How does a small protein grip a surface where greasy side chains lie among charges and exposed loop backbone? That is the chemical problem posed by this target, a carrier domain-containing protein from the Bacillus cereus group, possibly represented here by a single domain.

Target sequence: MKQNILAVMERLLTKQDFQNLCENYDALKEVKVFKLGIDSIRVMKLVLEVTKEFNITIDFTTLDLKNFETIQKIEAYIEGSNNK

Starting binder, a helical miniprotein of 86 residues: SKKERELTEGEAEFERLLKAFASDDKVIQVRAKLEFLKRLLEEFPETVEDVLKALRLPPGMSKEDLMEYIEEDYEERIAKAEEENN

Computed backbone of the complex, before any changes:
């Protein structure tokens, strides 16, 4: 889980922001992704990169962006998808 | 400072999307999802095949054909949602 999340975030963050995330993962996974360095445009790509990395099918008619607000919520979303 | 301001503006935009996606008004919700997908495809055209897969559509559509499909499909959804709102 964590390594795949980091692979996604590495594609979206600057090198400096990514390194900070790696060093402080447990604290930063509860922080809104915008404070980690994801801008409004990259949030859209974040959703798509997560689905690709974890091989998840997203129904965009029921998509709830709250699931992508923090890394912790993304992890919970992925776990919910994989348990079925 | 400039970085901090940019993050604040991005946060406000994301919060608007969150509210729209969670709106009780289905018209607002569907319009926001339409704009999200269109903006994604315009800003990141390399994502076309990933979006096709996520929407369960056949591979090989052009970006323009995909955007037209999404717009037509979501406009139909909006029309149905407006009927429900009376």
């Amino acid at each position: 889980m964590k390594q795949n999340i980091l692979a996604v975030m590495e594609r979206l963050l600057t090198k400096q922001d990514f390194q900070n995330l790696c060093e402080n993962y447990d604290a930063l996974k509860e922080v809104k992704v915008f404070k980690l360095g994801i801008d409004s445009i990259r949030v859209m790509k974040l959703v798509l990169e997560v689905t690709k990395e974890f091989n998840i099918t997203i129904d965009f008619t029921t998509l709830d962006l709250k699931n992508f607000e923090t890394i912790q919520k993304i992890e919970a979303y992925i776990e919910g998808s994989n348990n079925k | 400072s400039k970085k901090e301001r940019e993050l604040t503006e991005g946060e406000a935009e994301f919060e608007r999307l969150l509210k729209a996606f969670a709106s009780d008004d289905k018209v607002i919700q569907v319009r926001a999802k339409l704009e999200f997908l269109k903006r994604l495809l315009e800003e990141f055209p390399e994502t076309v095949e990933d979006v096709l897969k996520a929407l369960r559509l056949p591979p090989g559509m052009s970006k323009e054909d995909l955007m037209e499909y999404i717009e037509e499909d979501y406009e139909e959804r909006i029309a149905k949602a407006e009927e429900e709102n009376n």

All structures here are modeled, and the effects on binding are computed estimates that no experiment has tested. Each design makes edits to the best binder so far, the incumbent.

Problem: What follows from F36V/A54Y, which shrinks a side chain on binder helix 2 and enlarges one on helix 3?

Solution: The calculation is indifferent, so the incumbent stays. V36 keeps target M44 but loses V47, while Y54 trades target F60 for L48, I58 and a hydrogen bond to T51. Gain and loss may cancel.

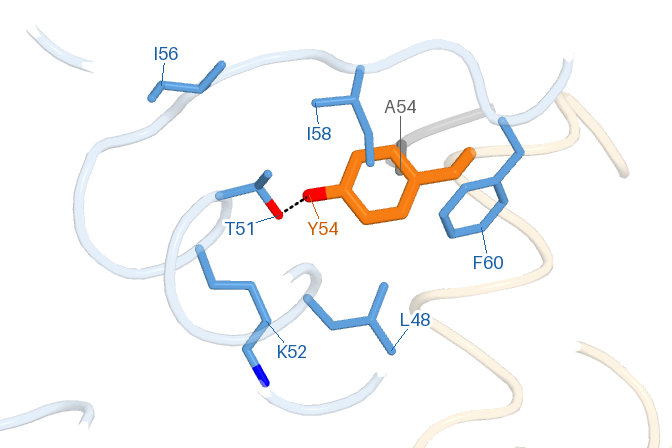
A54Y near target L48, T51, I58 and F60, with the old side chain gray, the new one orange and target residues blue. Here and below, any dashes link polar atoms that lie close in one sampled model; some don't hold up in repeat predictions, and the text doesn't count them.

Problem: How does helix 1 fare with two rings replaced, in F14M/F21L?

Solution: The design is disfavored and dropped. Binder F14 lay against target F34, V43 and E69, and binder F21 against target L63 and L65. The replacements cannot be placed reliably. Both are still hydrophobic, suggesting that ring size or shape matters at one or both positions.

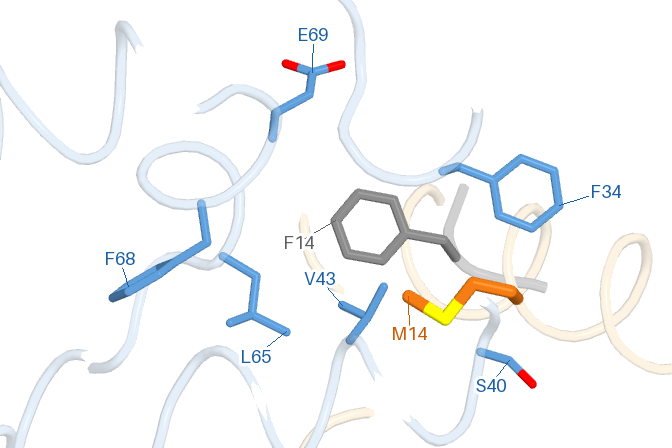
F14M beside target F34, V43 and E69.

Problem: What about E13T/A54Q/Y74K, spread over helices 1, 3 and 4?

Solution: Predicted stability hardly moves, and the incumbent remains. T13 touches target S40 without the former hydrogen bond. Q54 leaves target F60 for K52 and a main-chain hydrogen bond with I58, while K74 gives up a marginal contact. Elsewhere, new packing on target L65 and F60 may offset a lost salt bridge to K35.

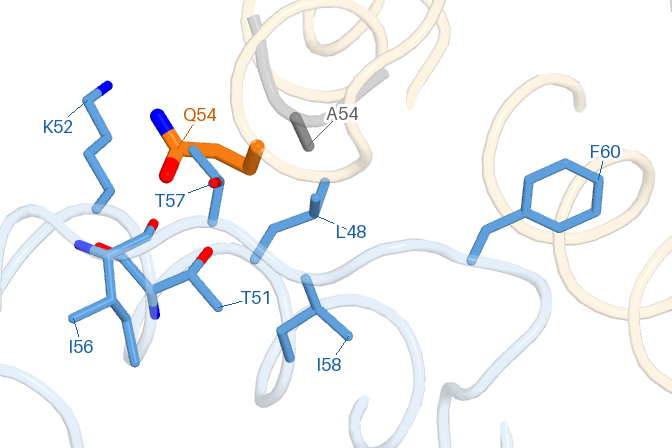
A54Q among target K52, I58 and F60.

Problem: Does shortening an acid on helix 4, E72D, matter?

Solution: The calculation sees no real difference, and the edit is not kept. Neither side chain steadily touches the target, and the charge is unchanged.

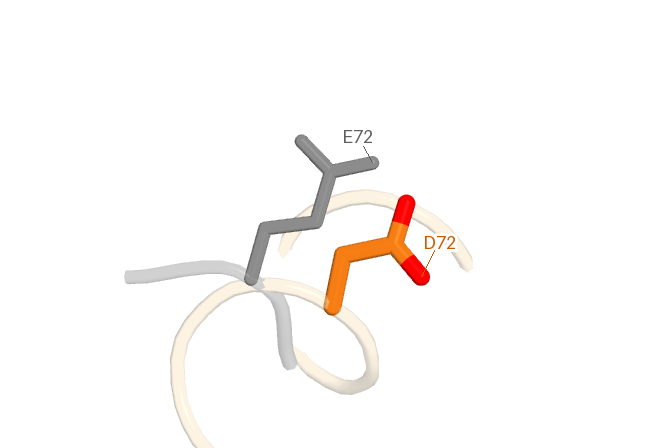
E72D, with no target residue near enough to draw.

Problem: How does F36L/L37Y/D50F, on helices 2 and 3, compare?

Solution: It is predicted to destabilize the complex greatly and is discarded. In the incumbent, F36 covers target M44 and V47, binder L37 meets target F60, and binder D50 pairs with target K52. Phenylalanine cannot make that salt bridge, and tyrosine may crowd F60, but without a dependable model of the complex the cause stays open.

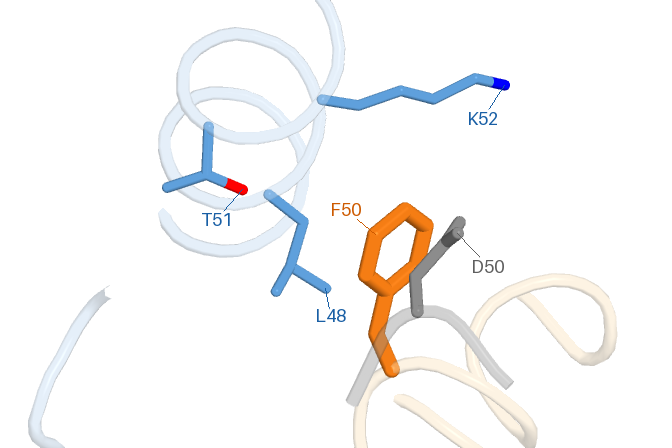
D50F next to target L48, T51 and K52.

Problem: What happens when K3N/E11I removes two charges near the binder's N terminus?

Solution: Predicted binding is about level, so nothing is carried forward. Position 3 makes no lasting contact either way. On helix 1, I11 still touches target F34 and replaces the salt bridge to K35 with packing, suggesting that this ion pair is dispensable.

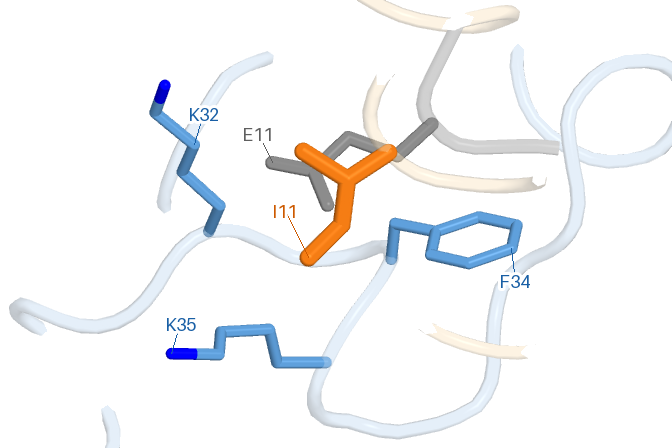
E11I with target K32, F34 and K35.

Problem: What does G10L/F21E/K33Y do on helices 1 and 2?

Solution: The calculation disfavors it, and the incumbent stands. No trustworthy bound arrangement emerges. Plausibly, E21 puts charge against target L63 and L65, Y33 forfeits lysine's hydrogen bonds to the backbone of target F60 and T61, or L10 needs room where glycine only grazed target F34 and S40.

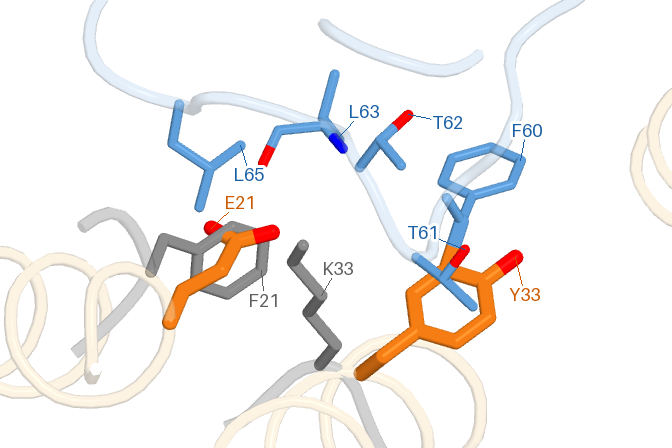
K33Y and F21E along target F60, T61, L63 and L65.

Problem: How does added hydrophobic bulk on helices 2 and 3, E43F/A54I, play out?

Solution: This design is favored and becomes the incumbent. F43 rests on target I41 as glutamate did, but offers a nonpolar face. I54 keeps target F60 and also reaches L48 and I58. Better burial of greasy surface is a likely reason, though neither edit is tested alone.

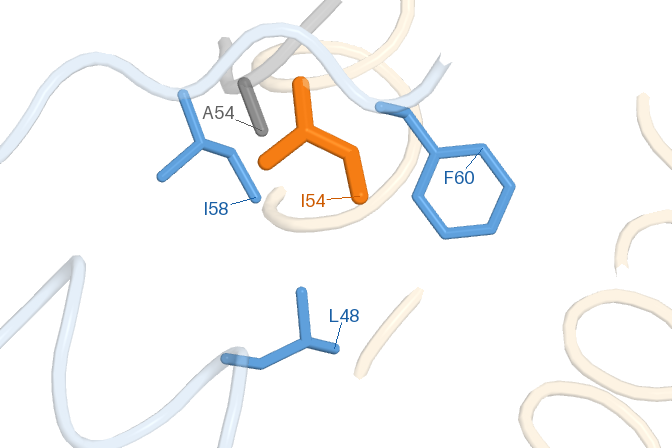
A54I amid target L48, I58 and F60.

Problem: Does exchanging one positive residue for another on helix 2, K33R, change anything?

Solution: It is predicted to stabilize the complex and is kept. In the incumbent, lysine hydrogen-bonds to the backbone of target T61. Arginine bonds to the backbone of target F60, T61 and L63 and also leans on T62. Its broad guanidinium group can donate to several carbonyls at once, which probably explains the gain.

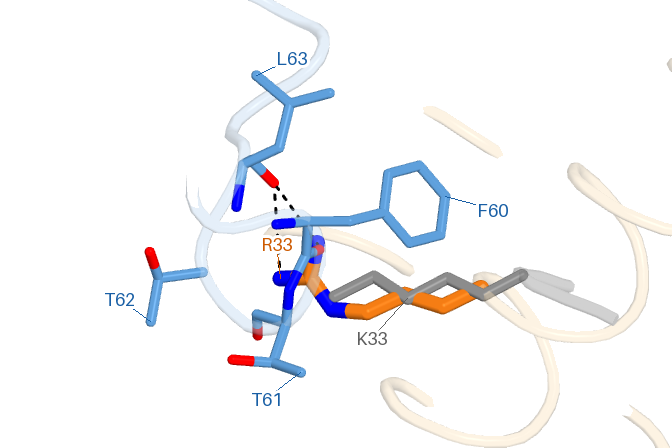
K33R facing target F60, T61, T62 and L63.

Problem: What comes of E11F/F43W/F44E, in helix 1, helix 2 and the following loop?

Solution: Disfavored by the calculation, it is set aside. F11 adds contact with target K32, and W43 stays on target I41. Binder F44 had spanned target I41, R42 and K45, whereas E44 touches only K45. Losing that ring may cost more than an acid gains near positive charges, although the other edits could contribute.

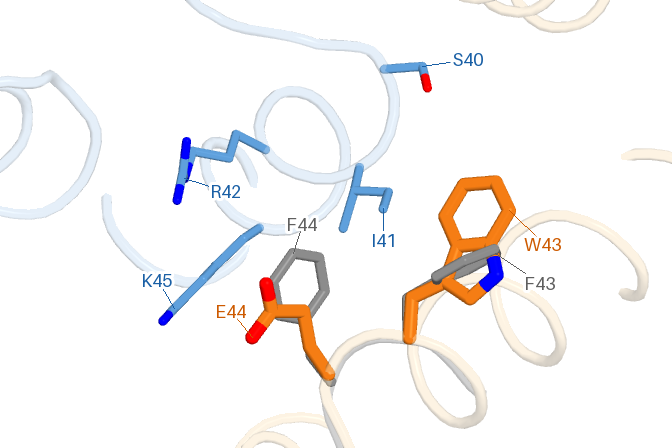
F44E and F43W by target I41, R42 and K45.

Problem: What is the effect of R77I on helix 4?

Solution: The complex is predicted to be less stable, so arginine stays. R77 only brushes target T61, and I77 has no steady partner. A hydrogen bond from binder R56 to the target I58 backbone also disappears, but these contacts do not clearly explain the result.

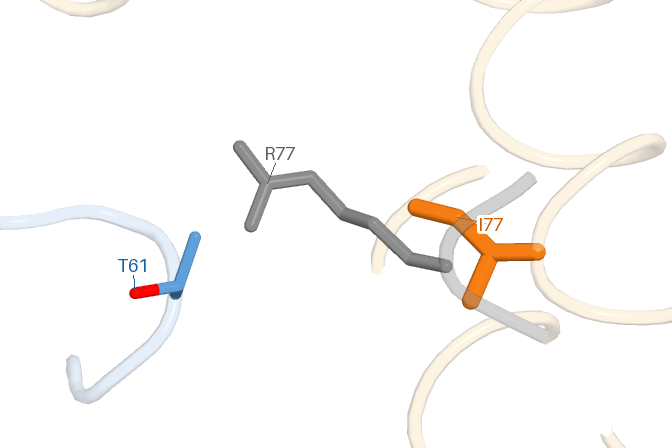
R77I and target T61.

Problem: Where does L18I/I54Q, on helices 1 and 3, land?

Solution: The calculation has no clear preference, leaving the incumbent in place. I18 retains target L65 and K66 but loses E69. Q54 stays on target F60 and swaps its other packing for hydrogen bonds to the backbone of I56 and I58. Polar bonds may therefore substitute for burial here.

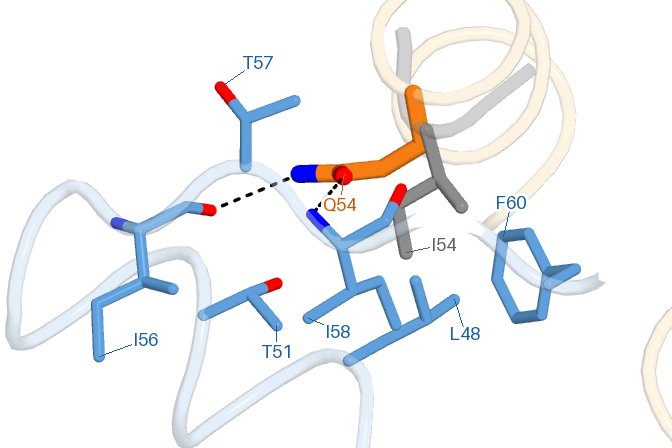
I54Q near target I56, I58 and F60.

Problem: How does an acid on helix 2, L37E, fare?

Solution: This edit is predicted to destabilize the complex and is rejected. E37 still touches target F60, but binder F21 and R33 lose their packing on that ring. A carboxylate probably pays to shed water beside a partner that offers no compensating charge.

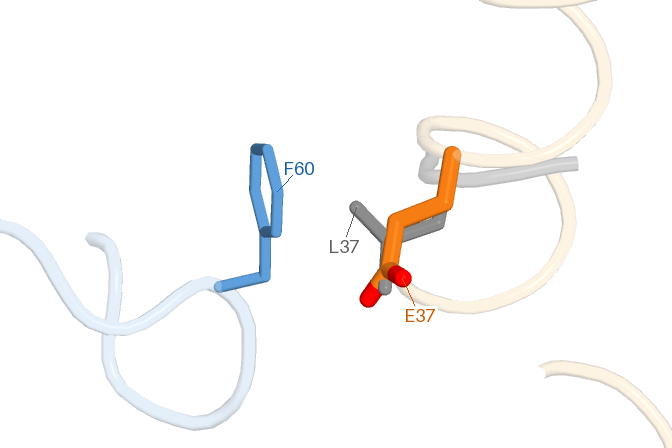
L37E beside target F60.

Problem: What results from G10S/R33Y, on helices 1 and 2?

Solution: The calculation strongly disfavors it, and the incumbent holds. S10 gains a hydrogen bond to the target S40 backbone, while Y33 touches target F60 but makes none of arginine's backbone bonds. Given the isolated K33R result, that lost network is the likelier cause.

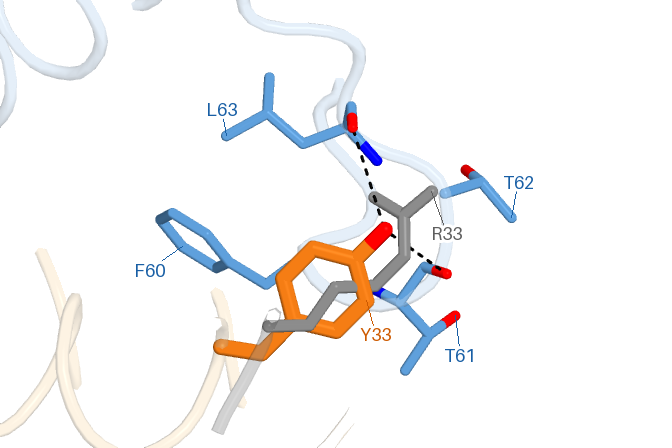
R33Y with target F60, T61, T62 and L63.

Problem: How does L18M/F36V/F44Y, reshaping helix 1, helix 2 and the following loop, compare?

Solution: It is favored, and all three edits enter the incumbent. Each actually loses partners: M18 keeps target L65 and K66, V36 only target M44, and Y44 target R42 and K45. Elsewhere, binder F14, F21 and Y74 gain target V33, L63 and F60, respectively. The interface may settle differently, but the contacts give no firm explanation.

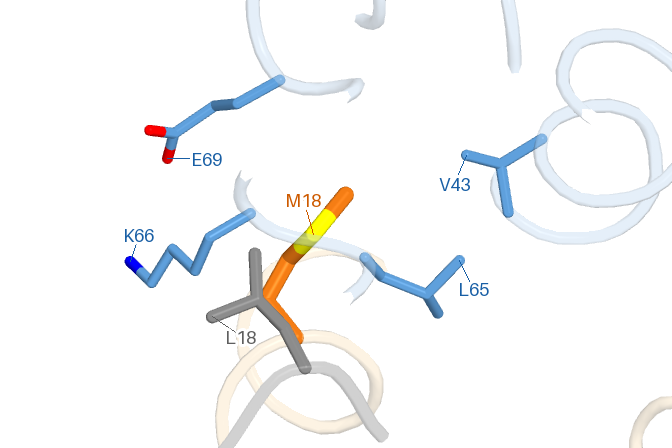
L18M near target L65, K66 and E69.

Problem: What does A22N/L40I bring to helices 1 and 2?

Solution: The pair is predicted to stabilize the complex and is adopted. Where alanine scarcely reached target D64, N22 rests against it and hydrogen-bonds to the L63 backbone. I40 keeps leucine's partners, target M44, K45 and L48. The added bond is a plausible cause, though isoleucine's shape may also help.

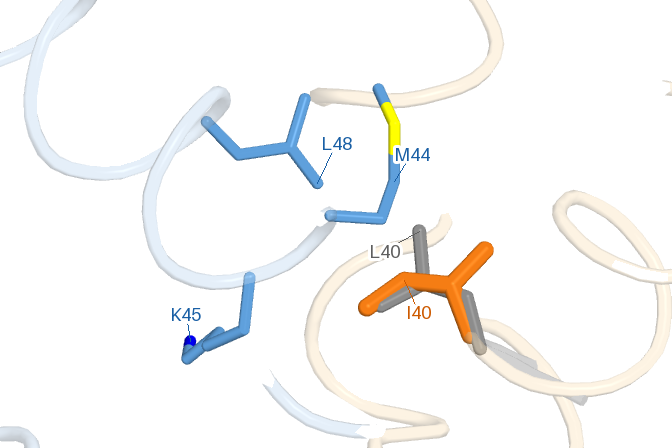
L40I against target M44, K45 and L48.

The best design overall carries L18M/A22N/K33R/F36V/L40I/E43F/F44Y/A54I. It is strongly favored over the start, and its interface is modeled with confidence.

Final sequence: SKKERELTEGEAEFERLMKAFNSDDKVIQVRARLEVLKRILEFYPETVEDVLKILRLPPGMSKEDLMEYIEEDYEERIAKAEEENN

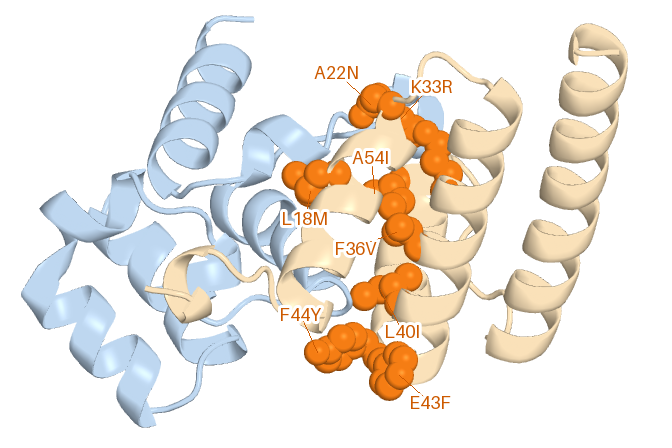
The whole final complex, with the target pale blue, the binder pale orange and side chains that differ from the start as orange spheres.

For this target, the predictions favor broad hydrophobic coverage joined to hydrogen bonds with exposed backbone. Binder F21, V36, L37, I54, L55 and Y74 surround target F60. Binder F14 covers target F34 and V43, an aliphatic residue at binder position 40 meets target M44 and L48, and rings at binder positions 43 and 44 meet target I41 and K45. The clearest single gain is arginine at binder position 33, which bonds to the backbone of target F60 and L63, with binder N22 also reaching L63. Salt bridges from binder E15, E46 and D50 to target lysines accompany this packing, though none is tested alone.

The calculation tolerates variety at binder position 54 and a smaller valine at 36. It disfavors an acid at 37 and isoleucine at 77. On the less direct evidence of combined edits, it also argues against tyrosine at 33 and against giving up the rings at 14, 21 and 44.